Our target is a bacterial SH3 domain-containing protein, possibly just one domain of it: MVLEKIERVQEYRAMITQEILDRYDGVVRVWDTPRSAIDGGQVVDKLMQPTEVVVCEEEKDIYGSLPQRAKVRYGDGKEGWVLYQMISKLG

Our starting binder is a nanobody of 120 residues: QVQLQESGGGLVQAGGSLRLSCAASGSISSIDEMGWYRQAPGKEREFVAGIVARTTTSYADSVKGRFTISRDNDTVYLQMNSLKPEDTAVYYCAAVVFDRSSVSKPTEYWGQGTQVTVSS

Backbone model:
Amino acid sequence: MVLEKIERVQEYRAMITQEILDRYDGVVRVWDTPRSAIDGGQVVDKLMQPTEVVVCEEEKDIYGSLPQRAKVRYGDGKEGWVLYQMISKLG
Amino acid sequence: QVQLQESGGGLVQAGGSLRLSCAASGSISSIDEMGWYRQAPGKEREFVAGIVARTTTSYADSVKGRFTISRDNDTVYLQMNSLKPEDTAVYYCAAVVFDRSSVSKPTEYWGQGTQVTVSS
């Protein structure tokens, strides 16, 4: 069974805002895969300040139309997966 | 500390449905992730479904389209439809808490498990 969930998207800018950080106890975690600890993912970074990112891939639930996770690039060549609800699209 | 109590297991015929519940108590505002694992006799414990940030869900391929995880405050549910004999297992609730001050390993809490038996 193949459930295609990860799509490369036209890249767009997004922001982890202070409002998001405040909502999530001051931290947004960056993961090595589009998974979390409960299903085998590993944290590779923590973002604790407002951070601009570029989204290049999205993971969608096969039953929904909205992304659940996004692959982001940020800083000088860092990348990883974040929950889609923790980013705000710019522009 | 977090304590987890599962309920809702039992015996059901193939094609039937069950709804599992897991009530969390204690430091529940600190729970980052909740989910379900299962273990059949002679097999390793396997991931079934998870919910993170209260709304983001994930599922093992073997249960997609049949099982639904949801969370209402301090209780997580697993609605299991179209059950198959292969779903027979002890189902365990799990909760994950991250230390805010470090990146080190999260703390995992486990329930005692509830038996689900699917007869043909």

Residues are numbered sequentially along each chain, not by an antibody scheme. The site on the target includes a loop running through Ser36, Ala37, Ile38 and Asp39, along with strand residues such as Arg29, Trp31, Lys46 and Leu83. Each mutant is made from the best design so far, which we call the template, and compared with it. Every structure and outcome here comes from computation, and none from a measurement.

We begin in the nanobody's CDR1 with aspartate 32 to arginine. The aspartate forms a salt bridge with target Arg29. This mutation is predicted to diminish binding sharply, and no reliable pose emerges. A likely reason is that two positive charges now face each other.

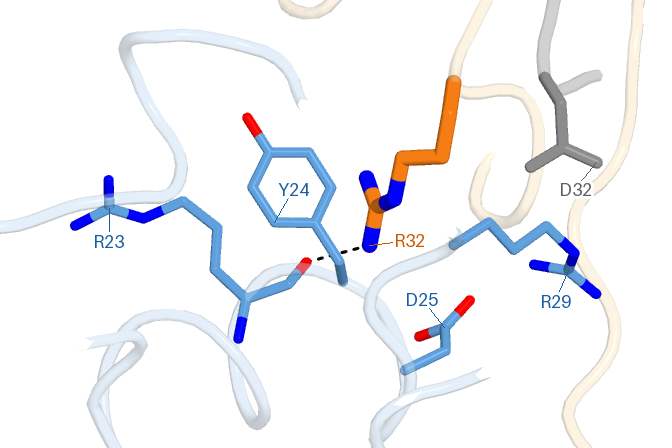
Aspartate 32 to arginine near target Asp25 and Arg29, with the old side chain gray, the new one orange and target residues blue. In every panel, a dashed line is a polar contact in that particular model; the discussion ignores those that don't recur across predictions.

In CDR3 we try proline 106 to phenylalanine, where the proline only grazes target Ala37. The modelled interaction gets stronger, and this mutant becomes the template. The ring rests against Ala37, probably covering nonpolar surface that proline hardly reaches, and binder Ser104 picks up a contact with target Val43.

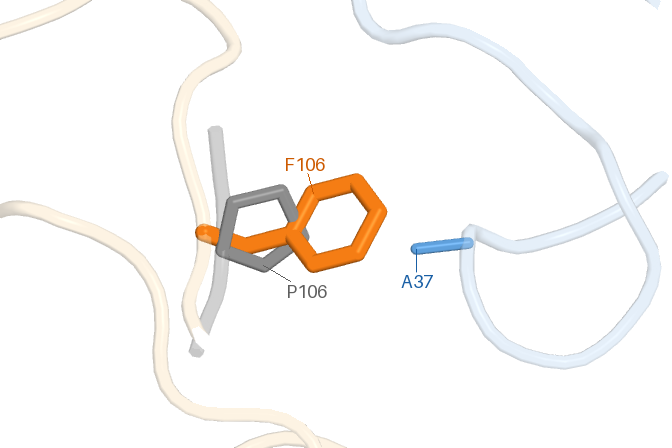
Proline 106 to phenylalanine, beside target Ala37.

In the same loop, take phenylalanine 98 to alanine. This ring lies against target Arg29, Trp31, Ala37 and Val43. The modelled interaction gets much weaker, leaving the nanobody's placement uncertain. Presumably a methyl group cannot fill the space the ring vacates.

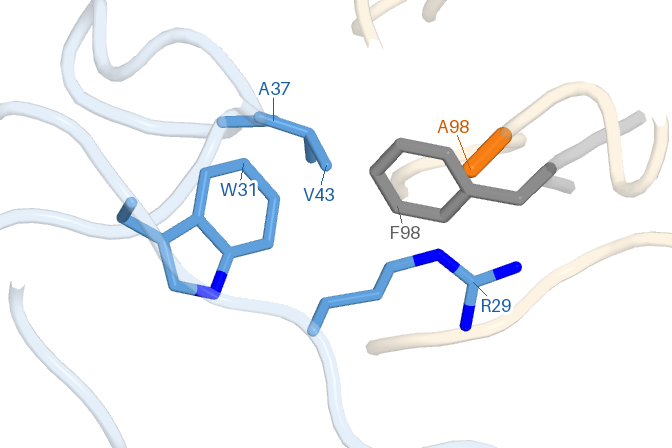
Phenylalanine 98 to alanine, among target Arg29, Trp31, Ala37 and Val43.

Back in CDR1 comes glycine 35 to histidine, at a spot just within reach of target Ile38. It is predicted to diminish binding greatly. We have no dependable pose to inspect, but the ring may take up room that Ile38 needs.

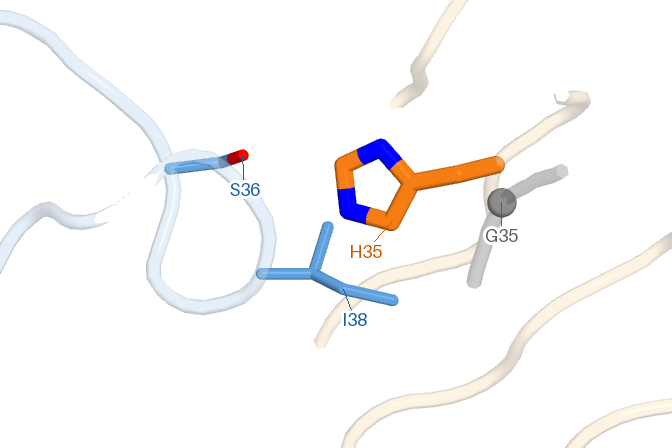
Glycine 35 to histidine, with target Ser36 and Ile38.

Now consider threonine 56 to asparagine, in CDR2. The threonine touches target Leu83 and hydrogen bonds to Gln85. Here the modelled interaction gets weaker. Asparagine keeps the Leu83 contact but trades the Gln85 bond for bonds to target Arg69 and the backbone of Gln68. New hydrogen bonds need not be a gain, since polar groups must give up water to form them.

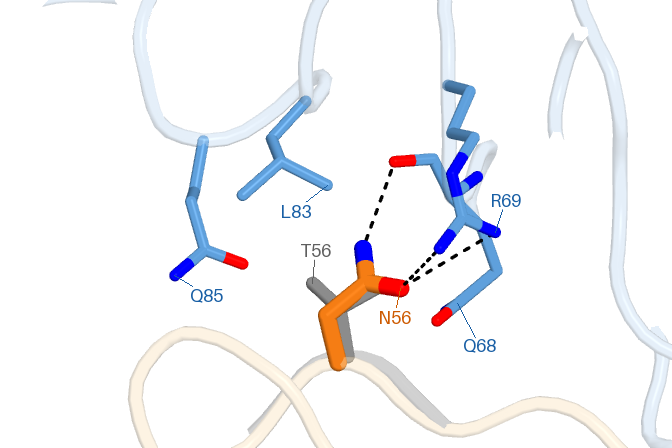
Threonine 56 to asparagine, with target Gln68, Arg69, Leu83 and Gln85.

Nearby is tyrosine 59 to lysine, where the tyrosine brushes target Glu4. The mutation is predicted to diminish binding. Lysine makes no salt bridge with that glutamate and merely skims target Ile62. Such faint contacts do not explain the loss.

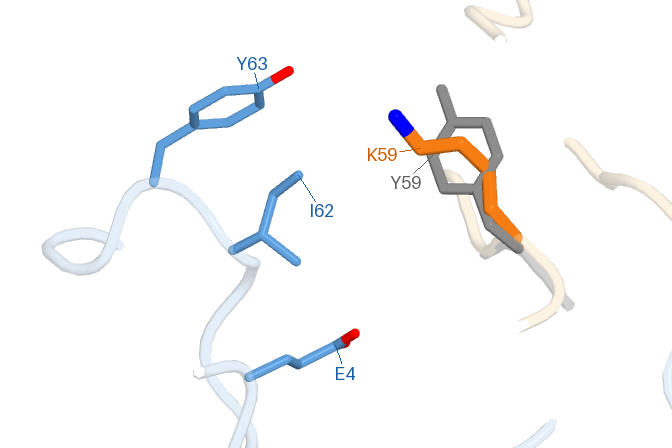
Tyrosine 59 to lysine, near target Glu4, Ile62 and Tyr63.

With aspartate 32 to tyrosine, we return to the salt bridge with target Arg29. The modelled interaction gets far weaker, and the complex has no trustworthy arrangement. Tyrosine is neutral, so repulsion cannot explain both mutants here. Loss of the acid, or added bulk, could.

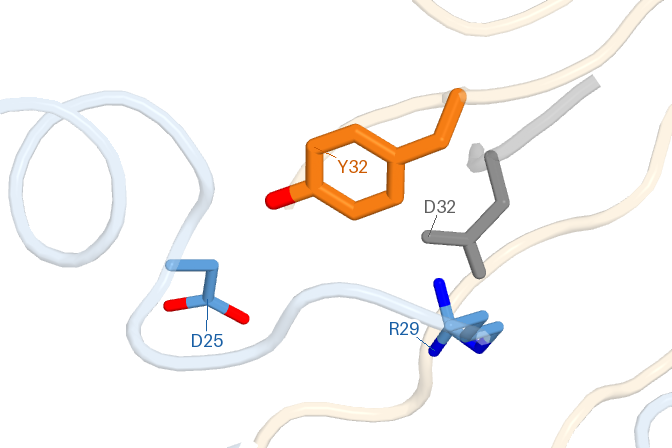
Aspartate 32 to tyrosine, laid onto the template's pose near target Asp25 and Arg29.

The next mutant combines glutamate 33 to aspartate with serine 58 to threonine. Glu33 touches target Ser36 and Ala37 and hydrogen bonds to the backbone of Ala37 and Ile38, while Ser58 bonds to target Asp39. Together they are predicted to diminish binding severely, with no clear pose. The shorter acid may fall short of the backbone, or the added methyl may crowd Asp39; we cannot separate the two.

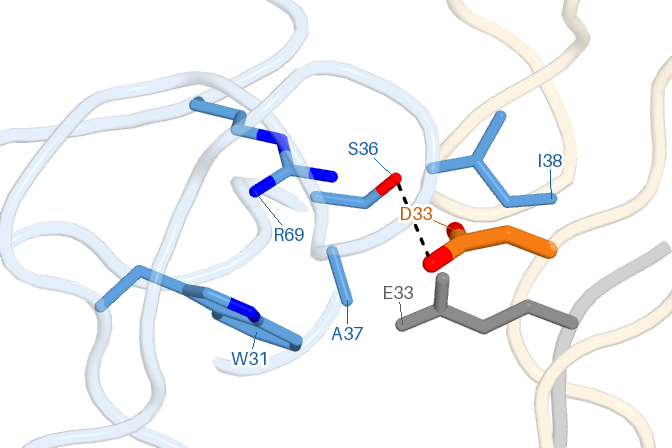
Glutamate 33 to aspartate, facing target Ser36, Ala37 and Ile38.

What about valine 103 to methionine? This CDR3 valine sits against target Val43, Val44 and Asp45. The modelled interaction gets much weaker, and the docking becomes uncertain. Perhaps a long, flexible chain fits poorly where a compact one lay.

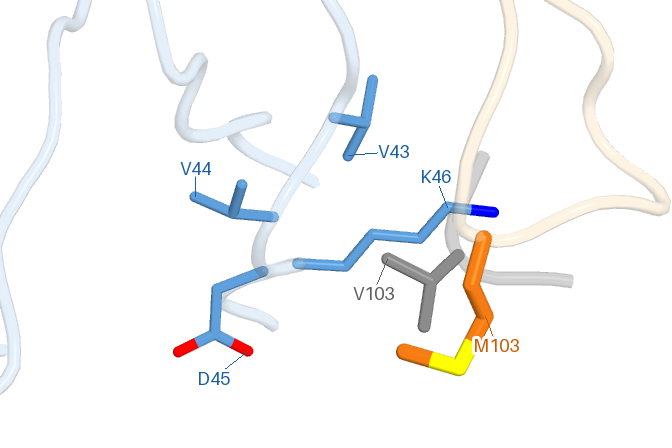
Valine 103 to methionine, alongside target Val43, Val44, Asp45 and Lys46.

Also in CDR3, we pair lysine 105 to aspartate with glutamate 108 to phenylalanine. Neither original residue has a consistent target contact. The pair is predicted to boost binding, and both join Phe106 in the template. Asp105 forms a salt bridge with target Lys46, and Phe108 covers target Ala37 and Ile38. Either could be responsible, and the gain comes despite some lost contacts, including the backbone bond from binder Ser102 to Lys46.

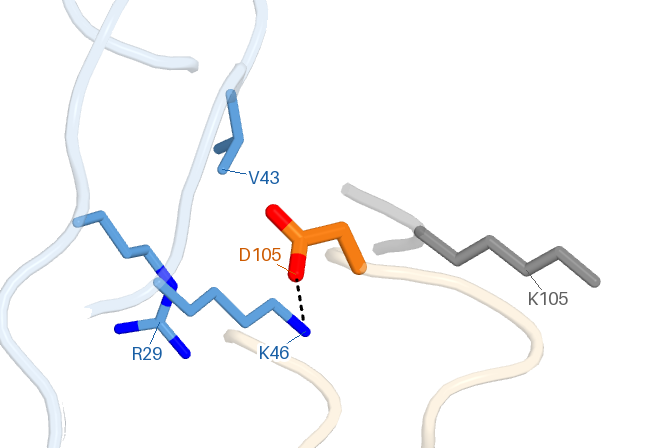
Lysine 105 to aspartate, with target Arg29, Val43 and Lys46.

Next we have glutamate 33 to tryptophan with serine 58 to arginine. The glutamate still bonds to the target backbone at Ala37 and Ile38, and the serine to Asp39. The modelled interaction gets far weaker, without a credible pose. Large side chains probably disrupt these close polar contacts, though either mutation might suffice.

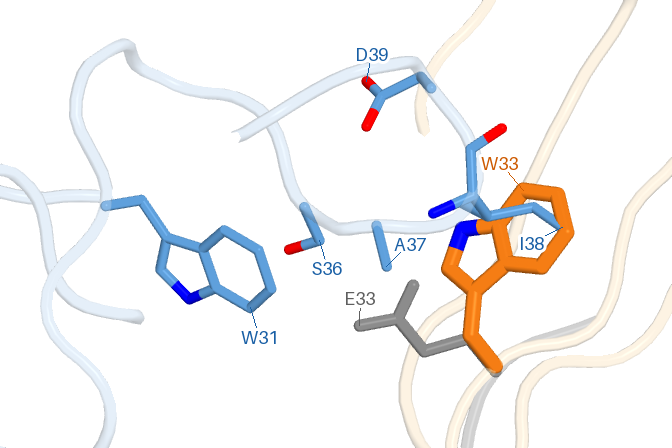
Glutamate 33 to tryptophan, laid onto the template's pose by target Trp31 and Ser36 through Asp39.

Phenylalanine 98 to tyrosine adds a hydroxyl to a ring that now touches target Arg29, Trp31 and Ala37. The modelled interaction gets stronger, so Tyr98 enters the template. It keeps only the Arg29 contact, but binder Glu33 and Val52 now meet target Ser36, and binder Thr56 meets target Arg69. The benefit may come from a small reseating of the whole nanobody.

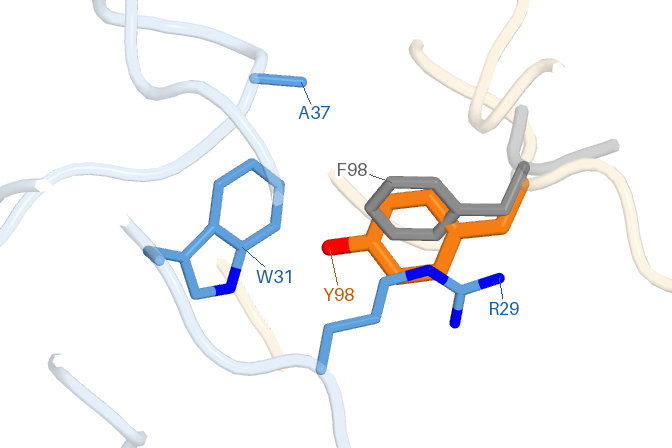
Phenylalanine 98 to tyrosine, with target Arg29, Trp31 and Ala37.

Then comes phenylalanine 106 to asparagine, replacing a ring that lies on target Trp31 and Ala37. This is predicted to diminish binding. Asparagine scarcely reaches Ala37, and although binder Asp32 regains its salt bridge with target Arg29, the lost nonpolar packing seems to matter more.

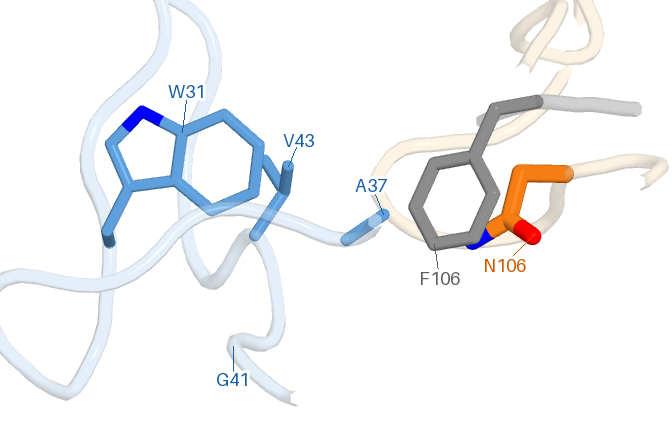
Phenylalanine 106 to asparagine, near target Trp31, Ala37, Gly41 and Val43.

Glycine 35 to serine revisits the position that lightly touches target Ile38. The modelled interaction gets much weaker, and no convincing pose remains. Since serine and histidine fare alike, there may be no room for a side chain, or the backbone may need glycine's flexibility.

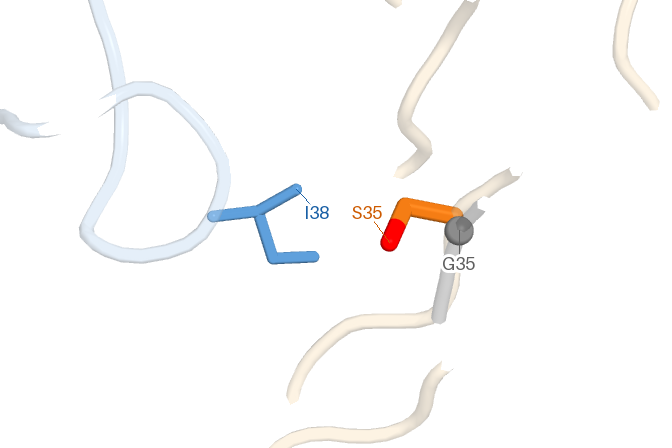
Glycine 35 to serine, beside target Ile38.

We move to tyrosine 98 to isoleucine, where the ring leans on target Arg29. The change is predicted to diminish binding. Isoleucine still touches Arg29, but binder Thr56 loses its hydrogen bond to target Gln85. A flat aromatic face probably suits arginine's charged group better than a branched chain does.

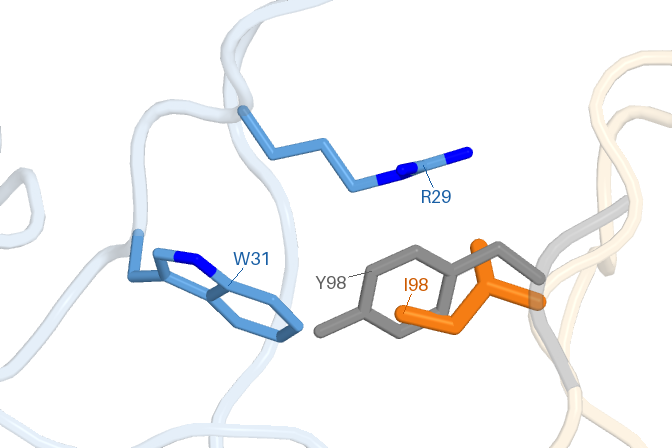
Tyrosine 98 to isoleucine, with target Arg29 and Trp31.

Now take aspartate 105 to tryptophan. The aspartate touches target Val43 and pairs with the charge of Lys46. The modelled interaction gets weaker. Tryptophan contacts both residues but cannot make the salt bridge, and binder Phe106 loses touch with target Trp31. Bulk appears to be a poor substitute for charge here.

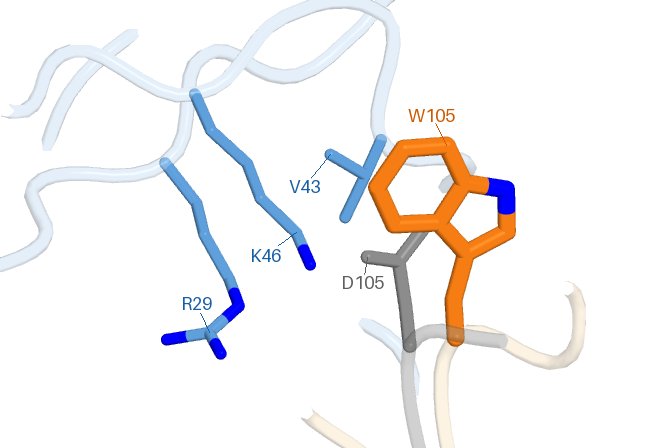
Aspartate 105 to tryptophan, with target Arg29, Val43 and Lys46.

Another mutant joins glutamate 33 to phenylalanine with tyrosine 98 to glutamine. Glu33 holds the target loop from Ser36 to Ile38, and Tyr98 rests on target Arg29. This combination is predicted to diminish binding drastically, and its pose is unresolved. Losing the backbone hydrogen bonds, the ring at 98, or both could account for it.

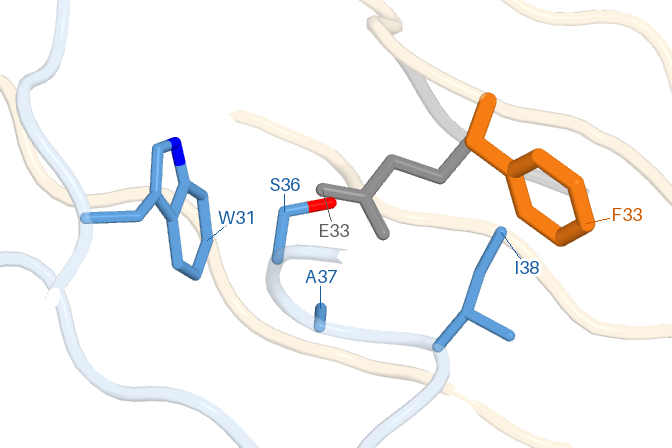
Glutamate 33 to phenylalanine, facing target Trp31, Ser36, Ala37 and Ile38.

Consider threonine 55 to methionine together with aspartate 99 to glutamine. Thr55 hydrogen bonds to target Gln85, and the backbone of Asp99 bonds to target Arg29. Predicted binding is essentially unchanged, so the template stays. Methionine lies against Gln85, perhaps offsetting the lost bond, and Gln99 keeps the backbone bond, which needs no particular side chain.

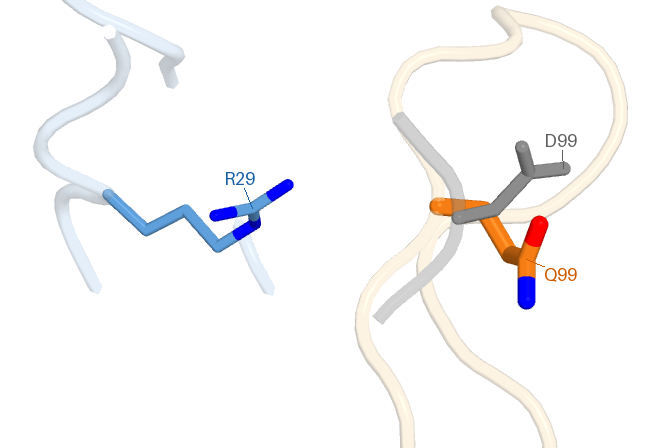
Aspartate 99 to glutamine, beside target Arg29.

We turn to tyrosine 98 to aspartate with aspartate 105 to glycine. Tyr98 contacts target Arg29, while Asp105 touches target Val43 and bridges to Lys46. The modelled interaction gets weaker. Asp98 forms salt bridges with both Arg29 and Lys46, and Gly105 makes no lasting contact. Apparently the new bridges do not repay the combined loss of the ring and the original acid.

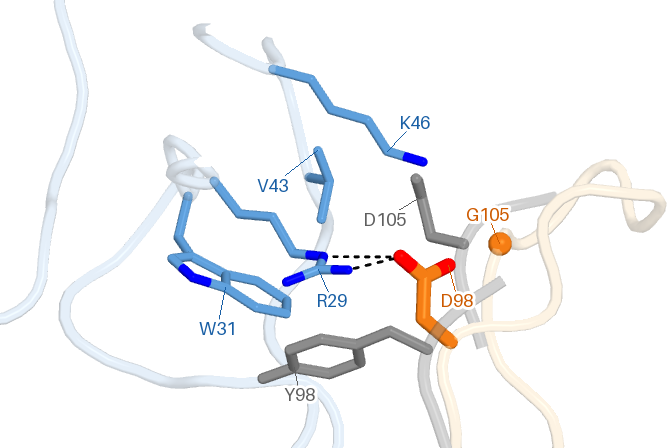
Tyrosine 98 to aspartate and aspartate 105 to glycine, with target Arg29, Trp31, Val43 and Lys46.

The best design therefore carries Tyr98, Asp105, Phe106 and Phe108, all in CDR3, and its modelled interaction is far stronger than that of the starting nanobody. Here is its sequence: QVQLQESGGGLVQAGGSLRLSCAASGSISSIDEMGWYRQAPGKEREFVAGIVARTTTSYADSVKGRFTISRDNDTVYLQMNSLKPEDTAVYYCAAVVYDRSSVSDFTFYWGQGTQVTVSS

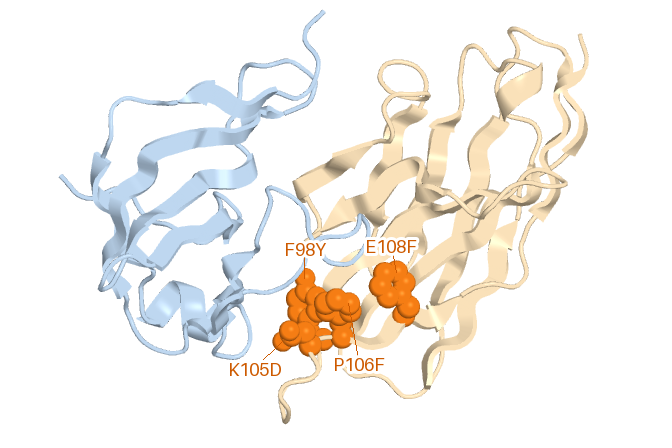
The final complex, with the target pale blue, the binder pale orange and the side chains that differ from the start as orange spheres.

So what does this target want? Around its Ala37 and Ile38, the predictions favor backbone hydrogen bonds from binder Glu33 and Tyr37, surrounded by nonpolar packing from Phe47, Val96, Phe106 and Phe108. They favor an aromatic ring at binder position 98 against target Arg29, with tyrosine the best of those tried, and an acid at 105 facing target Lys46. In CDR2 they favor small hydroxyl side chains, Thr56 toward target Gln85 and Ser58 toward target Asp39, although Ser58, like Glu33 and Phe108, is never tested alone.

The predictions also favor keeping the binder's Asp32, Gly35, Tyr59 and Val103. They argue against adding a side chain at 35, removing the rings at 98 and 106, or giving up a well-placed acid for bulk.